User: The target is the bacterial large ribosomal subunit protein uL22 (division TA06), and the binder is an antibody Fv with a heavy chain (HC) and a light chain (LC).
Target sequence: MEARAVSRFVRVSPRKARAVVDLIRGKDVSEALTVLKFLRRRAGKFVEKVVKSAASNAIDIAGKNKLDMDRLYIKEARVDEGARMKRFRPRAYGRASMIRHRTSHITVVVEEKKA
Starting antibody, HC and LC: VH: EVQLVESGAEVKKPGASVKVSCKASGYTDTTYLIHWVRQAPGQRLEWMGWILFNDGSTKYSQKFQDRVTITRDTSASTAYMELSSLRSEDTAIYYCARMDGFDEDNIGQYGDTGLEYWGQGTLVTVSS VL: QSALTQPASVSGSPGQSITISCTGTSSDVGRLEYVSWFQQHPGKAPKLMLYDVSKRASGVSSRFSGSKSGNTASLTISGLQAEDEADYYCSSRGKNLREVFGGGTKLTVL

In silico complex, binder last:
Amino acid sequence: MEARAVSRFVRVSPRKARAVVDLIRGKDVSEALTVLKFLRRRAGKFVEKVVKSAASNAIDIAGKNKLDMDRLYIKEARVDEGARMKRFRPRAYGRASMIRHRTSHITVVVEEKKA
Amino acid sequence: EVQLVESGAEVKKPGASVKVSCKASGYTDTTYLIHWVRQAPGQRLEWMGWILFNDGSTKYSQKFQDRVTITRDTSASTAYMELSSLRSEDTAIYYCARMDGFDEDNIGQYGDTGLEYWGQGTLVTVSS
Amino acid sequence: QSALTQPASVSGSPGQSITISCTGTSSDVGRLEYVSWFQQHPGKAPKLMLYDVSKRASGVSSRFSGSKSGNTASLTISGLQAEDEADYYCSSRGKNLREVFGGGTKLTVL
Repeated sequence: MEARAVSRFVRVSPRKARAVVDLIRGKDVSEALTVLKFLRRRAGKFVEKVVKSAASNAIDIAGKNKLDMDRLYIKEARVDEGARMKRFRPRAYGRASMIRHRTSHITVVVEEKKA
Repeated sequence: EVQLVESGAEVKKPGASVKVSCKASGYTDTTYLIHWVRQAPGQRLEWMGWILFNDGSTKYSQKFQDRVTITRDTSASTAYMELSSLRSEDTAIYYCARMDGFDEDNIGQYGDTGLEYWGQGTLVTVSS
Repeated sequence: QSALTQPASVSGSPGQSITISCTGTSSDVGRLEYVSWFQQHPGKAPKLMLYDVSKRASGVSSRFSGSKSGNTASLTISGLQAEDEADYYCSSRGKNLREVFGGGTKLTVL
């Protein structure tokens, strides 16, 4: 039994997000959440949300009280590049500058451990 | 610079409890773990558990999980380790050690962080 | 059950290089991940020398280097000095950010 979650257009660079997902790939969901809490930057928070969503989806599919979160591990975790967002920030005296924001699509798949 | 100062030495009888404190000074507004590690005379270092200072969550060694409780007081920047049902073999020096959380910007360059900051150790003697 | 094995003692003369090994097991507990090395002088707290296998902690001499091959990590001290005489511990990171310590190695400088 497996479930997935995807968060699209997350405002974190793919490089930063990949470093985080590489850290948690293959871990039990509970351990992954512990490690993600130890990160000092927001990329960990974005990935943590996707892991929680994937685990919740698995519990919903299995039905109430049928699946313990401790039985889940991270089968797949990947980051795809999202659209780059270009914005102009107004400056004094009519000047503007271009700011480029990279985005990411974060995918997490959780799976029930074999007995 | 971060410094960890532990409470003073303690003498306890079997069956009692001991609570050792570990006060952090210096820059303390980052994400970090406080680990507790003990060392009996002439013996190896033995990990007891940790607390994530930010949210108070803990993990314990399986050997100690029934007798150890690790807590913290964020306003005092202090972690505590309480060991109950003391036995003579619990005679040891108890260290706290701090491991700072890592930044995702550093993961690919430096990997994980280490147990960089250690308290001076607290001798707990358990005798009749 | 000890997950990390170190030799009980090693010795060397001033100016020599010595190597201390730290061998894990193939079990989940004994995997050598994020290996650290600590120096401990008598009556003192452990001092972090290396972390993540080969990265030197702040202020640690380049005479201290680390490596890992397979399931064995190594601490090498070049240009051995009298003050290097101490106990040395390896550690690895286990599940849920636990630490697993080796049994320690007494280094004697002759």
Where does the antibody sit, and how far can the answers be trusted?

Reply: It sits on two target helices and the loop after the second. Target F38 and L39, with L23 nearby, form a greasy patch; K37, R40 and R41 are positive, while D28 and E31 are negative. HC covers the patch and the positive residues, and LC reaches S30 and E31. Numbering runs sequentially along each chain. Structures and outcomes alike are computed, each substitution being judged by how a structure prediction model rates the interface, and nothing is measured.

User: The first round combines HC T to I at position 31 (CDR-H1), HC F to L at 102 (CDR-H3) and LC N to Y at 96 (CDR-L3). T31 touches target F38 and R40, F102 packs against L23, F38 and L39 and shares backbone hydrogen bonds with R40, and N96 lies on E31, with a backbone hydrogen bond. Is this variant predicted to bind more strongly?

Reply: Yes, it appears to bind more strongly, so it becomes the working design. I31 keeps both contacts, L102 keeps L39 and the R40 backbone bonds, and Y96 adds a hydrogen bond to S30. The larger, still polar Y96 probably helps, but the three changes can't be separated.

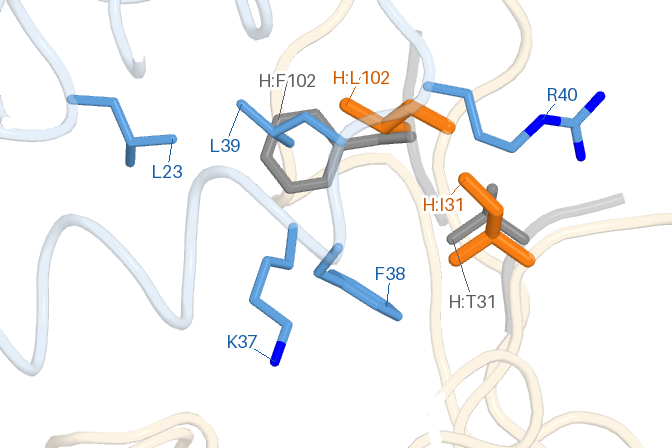
HC F102L and T31I near target L23, K37, F38, L39 and R40, with the old side chains gray, the new ones orange and the target blue. The close-ups each come from a single predicted structure, whose polar contacts are dashed; the description keeps to bonds found in a majority of the models.

User: Next, HC T to D at 30, L to F at 102 and G to P at 108. T30 hydrogen-bonds to target R40, L102 packs on L39, and G108 only grazes R41. Does this improve, impair or maintain binding?

Reply: It likely impairs binding, so the working design stands. F102 regains F38, but D30 and P108 hold no steady contact. Losing the T30 bond to R40 may contribute, though the round doesn't isolate it.

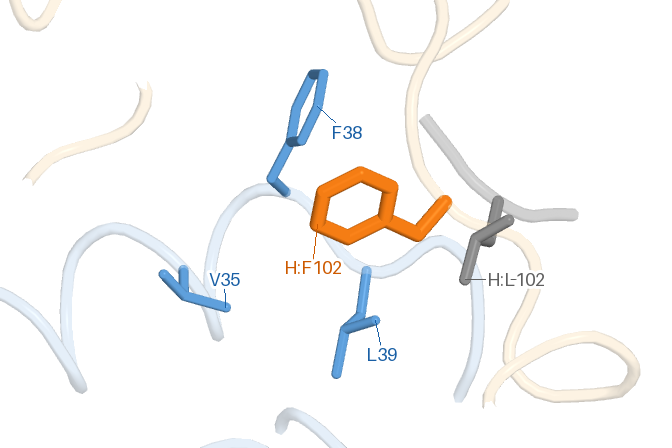
HC L102F near target V35, F38 and L39.

User: This round has HC I to D at 31, M to L at 99 and L to F at 102. I31 lies on target F38 and R40, M99 on F38, and L102 on L39. My colleague thinks this variant binds more poorly than the working design. Is that true?

Reply: Your colleague is right, by the predictions: it is far weaker, and is dropped. L99 still covers F38 and F102 adds it, but D31 keeps only R40. A charged side chain is probably a poor partner for the F38 ring, though the changes came together.

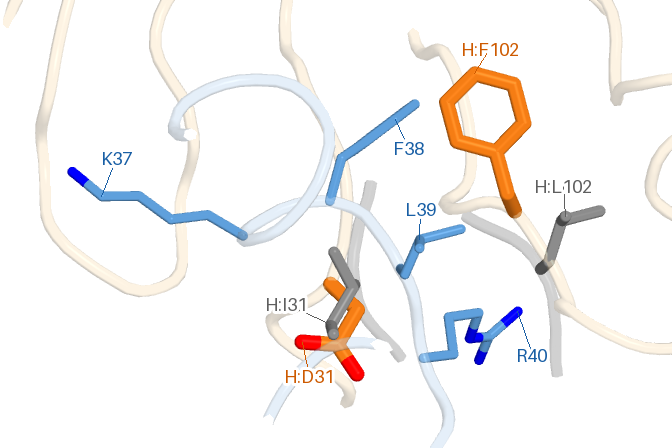
HC L102F and I31D near target K37, F38, L39 and R40.

User: Now a single substitution, HC D to E at 103 in CDR-H3. D103 forms a salt bridge with target R40. Is the variant predicted to bind more strongly?

Reply: Yes, it is predicted to bind more strongly, and E103 joins the working design. It now pairs with both R40 and R41. The same negative charge on a longer side chain plausibly explains the reach.

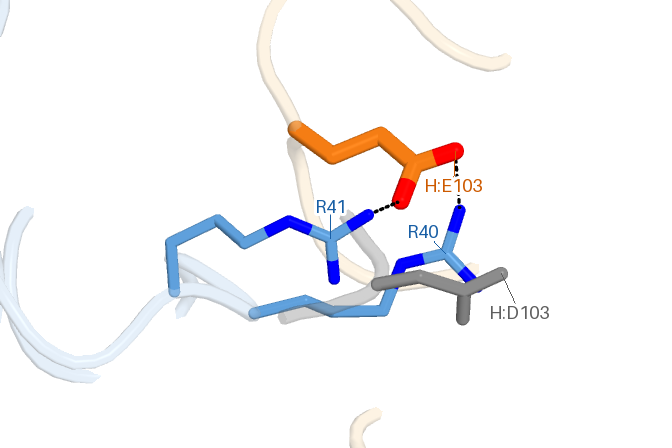
HC D103E near target R40 and R41.

User: Next is HC G to V at 101, again alone. G101 makes a backbone hydrogen bond to target R40. Improve, impair or maintain?

Reply: It likely impairs binding, and by a large margin; G101 stays. The model no longer places this residue with confidence, so there are no new contacts to read. The bulk of valine may not fit where glycine had no side chain.

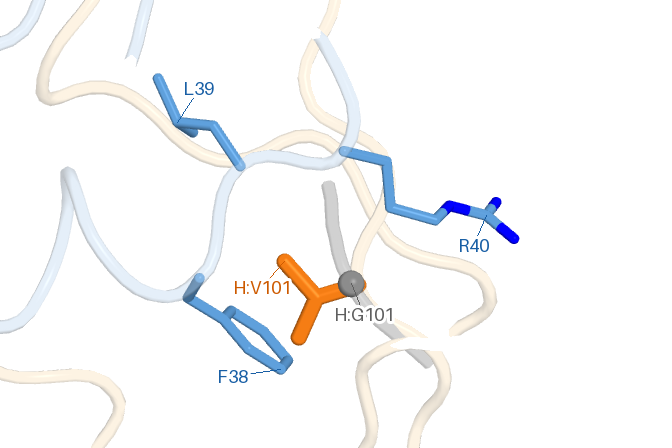
HC G101V near target F38, L39 and R40.

User: This round pairs HC G to Q at 108 with LC K to F at 95. G108 brushes target R15 and A19, while K95 lies against E31. My colleague expects poorer binding than the working design. Do you agree?

Reply: Yes, the predicted loss is large, and neither substitution is kept. Q108 gains a backbone hydrogen bond to R41 and F95 still lies on E31, but G101 loses its bond to R40 and L102 its hold on F38. F95 also gives up a positive charge beside acidic E31, a possible part of the loss.

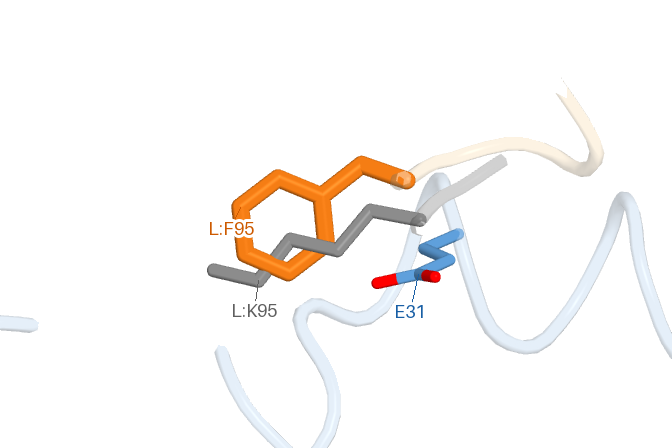
LC K95F near target E31.

User: Now HC Y to T at 32, HC D to V at 55 and LC Y to M at 34. D55 in CDR-H2 has a salt bridge with target K37; HC Y32 and LC Y34 only graze F38 and L23. Is this predicted to bind more strongly?

Reply: No, it appears to bind far more weakly, and the working design is unchanged. T32 still grazes F38, but V55 and M34 hold nothing steadily. Losing the charge pair with K37 is the likeliest contributor, though not an isolated one.

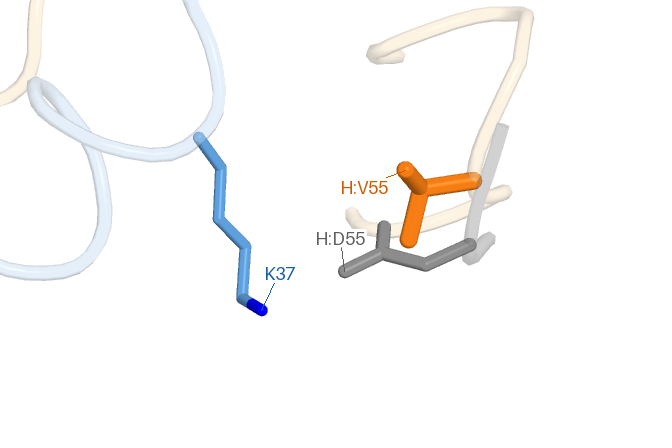
HC D55V near target K37.

User: Back to HC 101, this time G to D alone. The glycine's backbone bonds to target R40. How does binding change?

Reply: It is likely impaired, again severely, so glycine remains. D101 packs on F38, and its side chain bonds to the backbone of R40, yet neighboring L102 loses its backbone bonds to F38 and R40. As with valine, a side chain here probably disturbs the loop.

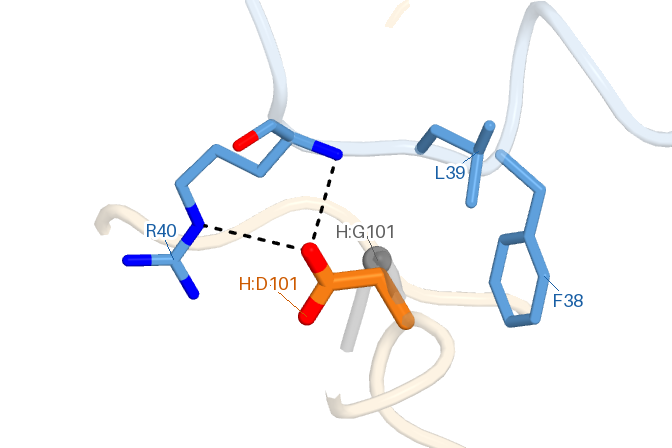
HC G101D near target F38, L39 and R40.

User: This round takes HC I to D at 31, M to H at 99 and L to F at 102. I31 covers target F38 and R40, M99 covers F38, and L102 packs on F38 and L39 with backbone bonds to F38 and R40. Is my colleague right that it binds more poorly?

Reply: Yes, far more poorly by the predictions, so nothing carries forward. F102 packs widely, on L23, V35, F38 and L39, but its backbone bonds go, and so does the E103 salt bridge with R40. H99 still meets F38, while D31 barely does, which again suggests that a charge suits that spot badly.

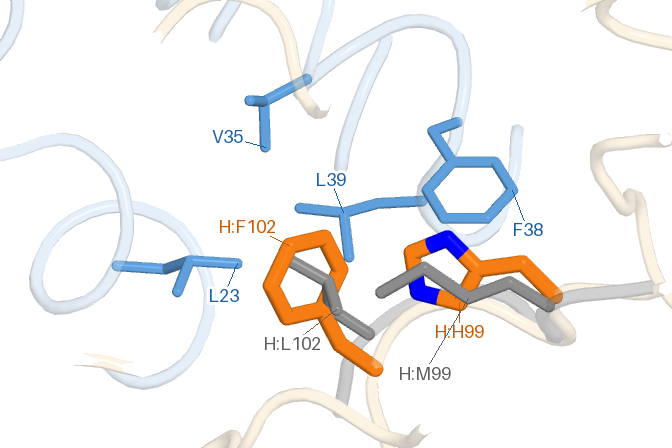
HC L102F and M99H near target L23, V35, F38 and L39.

User: Next, HC M to Q at 99 with L to M at 102. M99 packs on target F38; L102 packs on F38 and L39 and has backbone bonds to F38 and R40. Does the model favor this variant over the working design?

Reply: Yes, it appears to bind more strongly, and both substitutions are carried forward. Q99 stays on F38, while M102 keeps its earlier contacts and adds L23. The long, flexible methionine may suit this greasy patch, but the two share the credit.

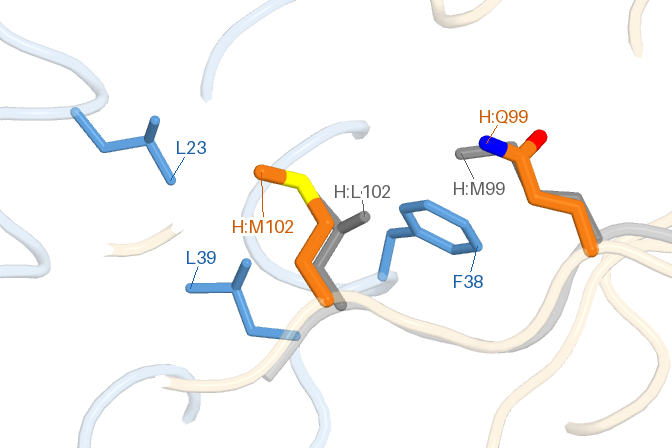
HC L102M and M99Q near target L23, F38 and L39.

User: This round has HC W to D at 50, HC E to Q at 103 and LC K to R at 95. W50 packs on target T34, E103 pairs with R40 and R41, and K95 has a salt bridge with D28 and lies on E31. Improve, impair or maintain?

Reply: It likely impairs binding badly, and the working design stays. D50 loses T34, and Q103 keeps a hydrogen bond to R40 but no contact with R41. R95 pairs with both D28 and E31. Removing the charge at 103 probably hurts, though W50D may matter as much.

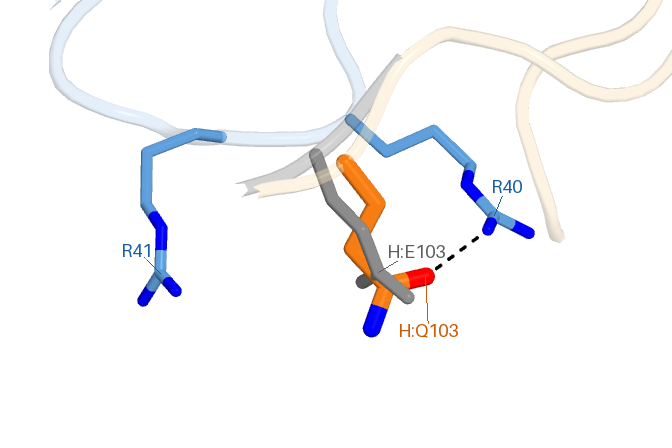
HC E103Q near target R40 and R41.

User: Now HC G to K at 108, LC R to S at 93 and LC Y to A at 96. Y96 packs on target S30 and E31, G108 grazes R15 and A19, and R93 has no steady contact. My colleague predicts poorer binding. Is that so?

Reply: It is, and the predicted drop is large, so all three are set aside. None of the new residues is placed reliably. Alanine is probably too small to replace the tyrosine's contacts, but the round can't single it out.

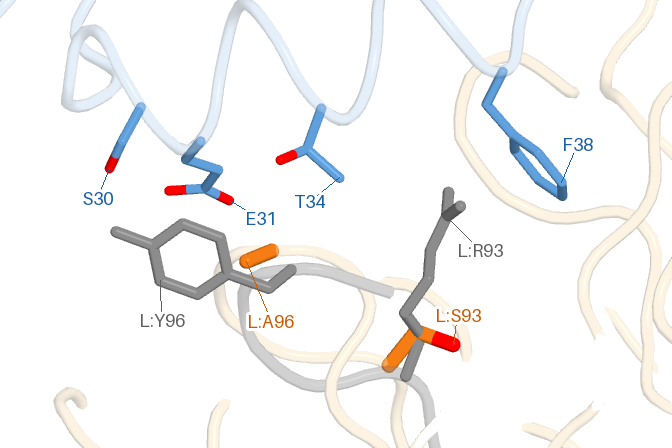
LC Y96A and R93S near target S30, E31, T34 and F38.

User: LC K to R at 95 now comes alone. K95 pairs with target D28 and packs on E31. Is it predicted to bind more strongly?

Reply: No, it appears comparable, and K95 is kept. R95 pairs with both D28 and E31, yet the extra salt bridge brings no predicted gain. Either positive side chain seems to suit these acids.

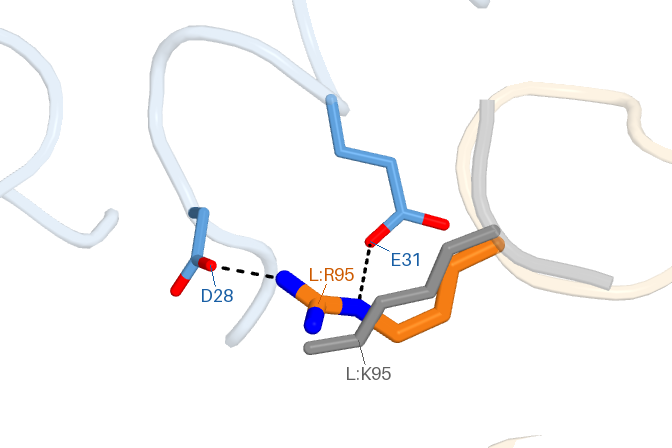
LC K95R near target D28 and E31.

User: Next, HC L to W at 33 and G to D at 108. L33 in CDR-H1 packs on target F38, and G108 brushes R15 and A19. What happens to binding?

Reply: It is likely impaired, by a wide margin, and the working design holds. Neither new residue has a trustworthy position. Tryptophan may be too bulky beside F38, but the contacts can't confirm that.

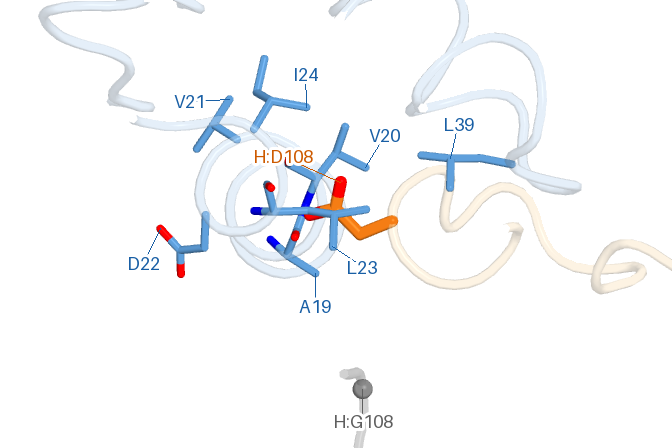
HC G108D near target A19, V20, V21, D22, L23, I24 and L39.

User: Here is HC S to I at 57 in CDR-H2, alone. S57 just grazes target K37. Does it bind more poorly, as my colleague thinks?

Reply: Yes, your colleague is right: binding is predicted to be weaker, and S57 stays. I57 actually packs more fully on K37, and LC Y96 gains a backbone bond to E31. The contacts don't explain the loss.

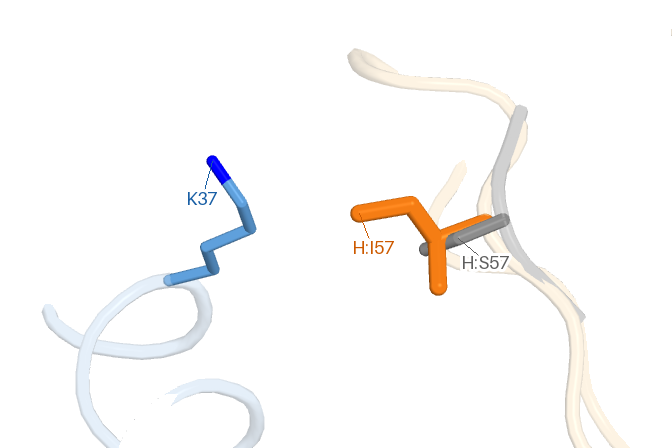
HC S57I near target K37.

User: This round combines HC L to V at 33 with LC Y to I at 34. L33 packs on target F38, and Y34 grazes L23. Is stronger binding predicted?

Reply: No, it appears far weaker, so neither is adopted. V33 still reaches F38, but I34 has no steady contact and E103 loses its packing on R41. The smaller valine may cover F38 less well, though the pair isn't separated.

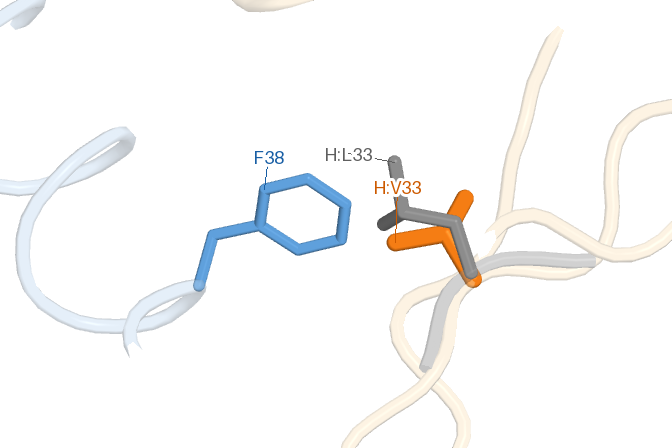
HC L33V near target F38.

User: And HC I to Q at 31 with M to E at 102? I31 covers target F38 and R40; M102 packs on L23, F38 and L39 and has backbone bonds to F38 and R40. Improve, impair or maintain?

Reply: It likely impairs binding severely, and the working design is unchanged. Neither residue can be placed confidently. Polar glutamine and charged glutamate are probably poor matches for the greasy patch.

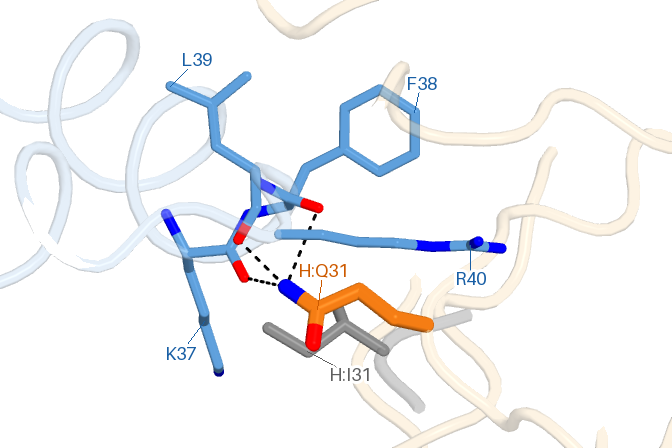
HC I31Q near target K37, F38, L39 and R40.

User: Which design is best overall, and what does this target want from a binder?

Reply: The best is the working design from the M99Q and L102M round. Against the start it carries HC T31I, M99Q, F102M and D103E plus LC N96Y, and it is predicted to bind far more strongly.
Best design, HC and LC: VH: EVQLVESGAEVKKPGASVKVSCKASGYTDTIYLIHWVRQAPGQRLEWMGWILFNDGSTKYSQKFQDRVTITRDTSASTAYMELSSLRSEDTAIYYCARQDGMEEDNIGQYGDTGLEYWGQGTLVTVSS VL: QSALTQPASVSGSPGQSITISCTGTSSDVGRLEYVSWFQQHPGKAPKLMLYDVSKRASGVSSRFSGSKSGNTASLTISGLQAEDEADYYCSSRGKYLREVFGGGTKLTVL

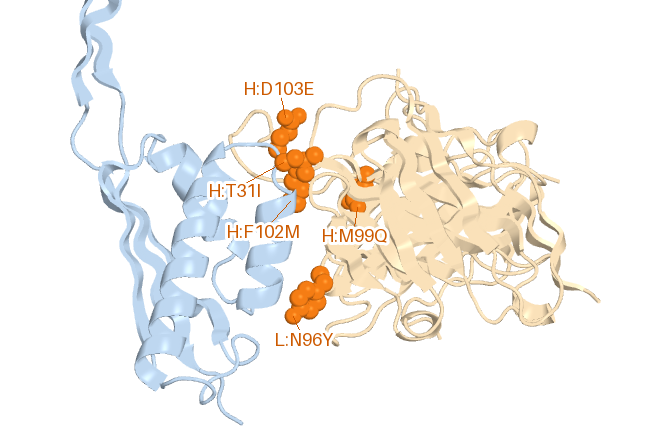
The whole complex, with the target pale blue, the binder pale orange and the side chains that differ from the start as orange spheres.

The predictions favor greasy side chains over target F38, L39 and L23: isoleucine at HC 31, leucine at 33 and methionine at 102, with Y110 packing alongside. Aspartate or glutamine at 31, glutamate or phenylalanine at 102, and tryptophan or valine at 33 appear only in losing combinations, so their individual costs are uncertain. Position 99 accepts glutamine against F38.

Target R40 and R41 favor a negative side chain at HC 103, where glutamate beats aspartate in a direct test. D55 similarly answers K37, though its loss was only tested in company. On LC, a positive residue at 95 suits D28 and E31, with lysine and arginine about equal, and tyrosine at 96 covers S30 and E31.

The clearest thing to avoid is any side chain at HC 101: valine and aspartate each fail badly alone. Isoleucine at HC 57 is also disfavored alone. G108 is best left as it is, since all four replacements sit in losing combinations, though none was tested by itself.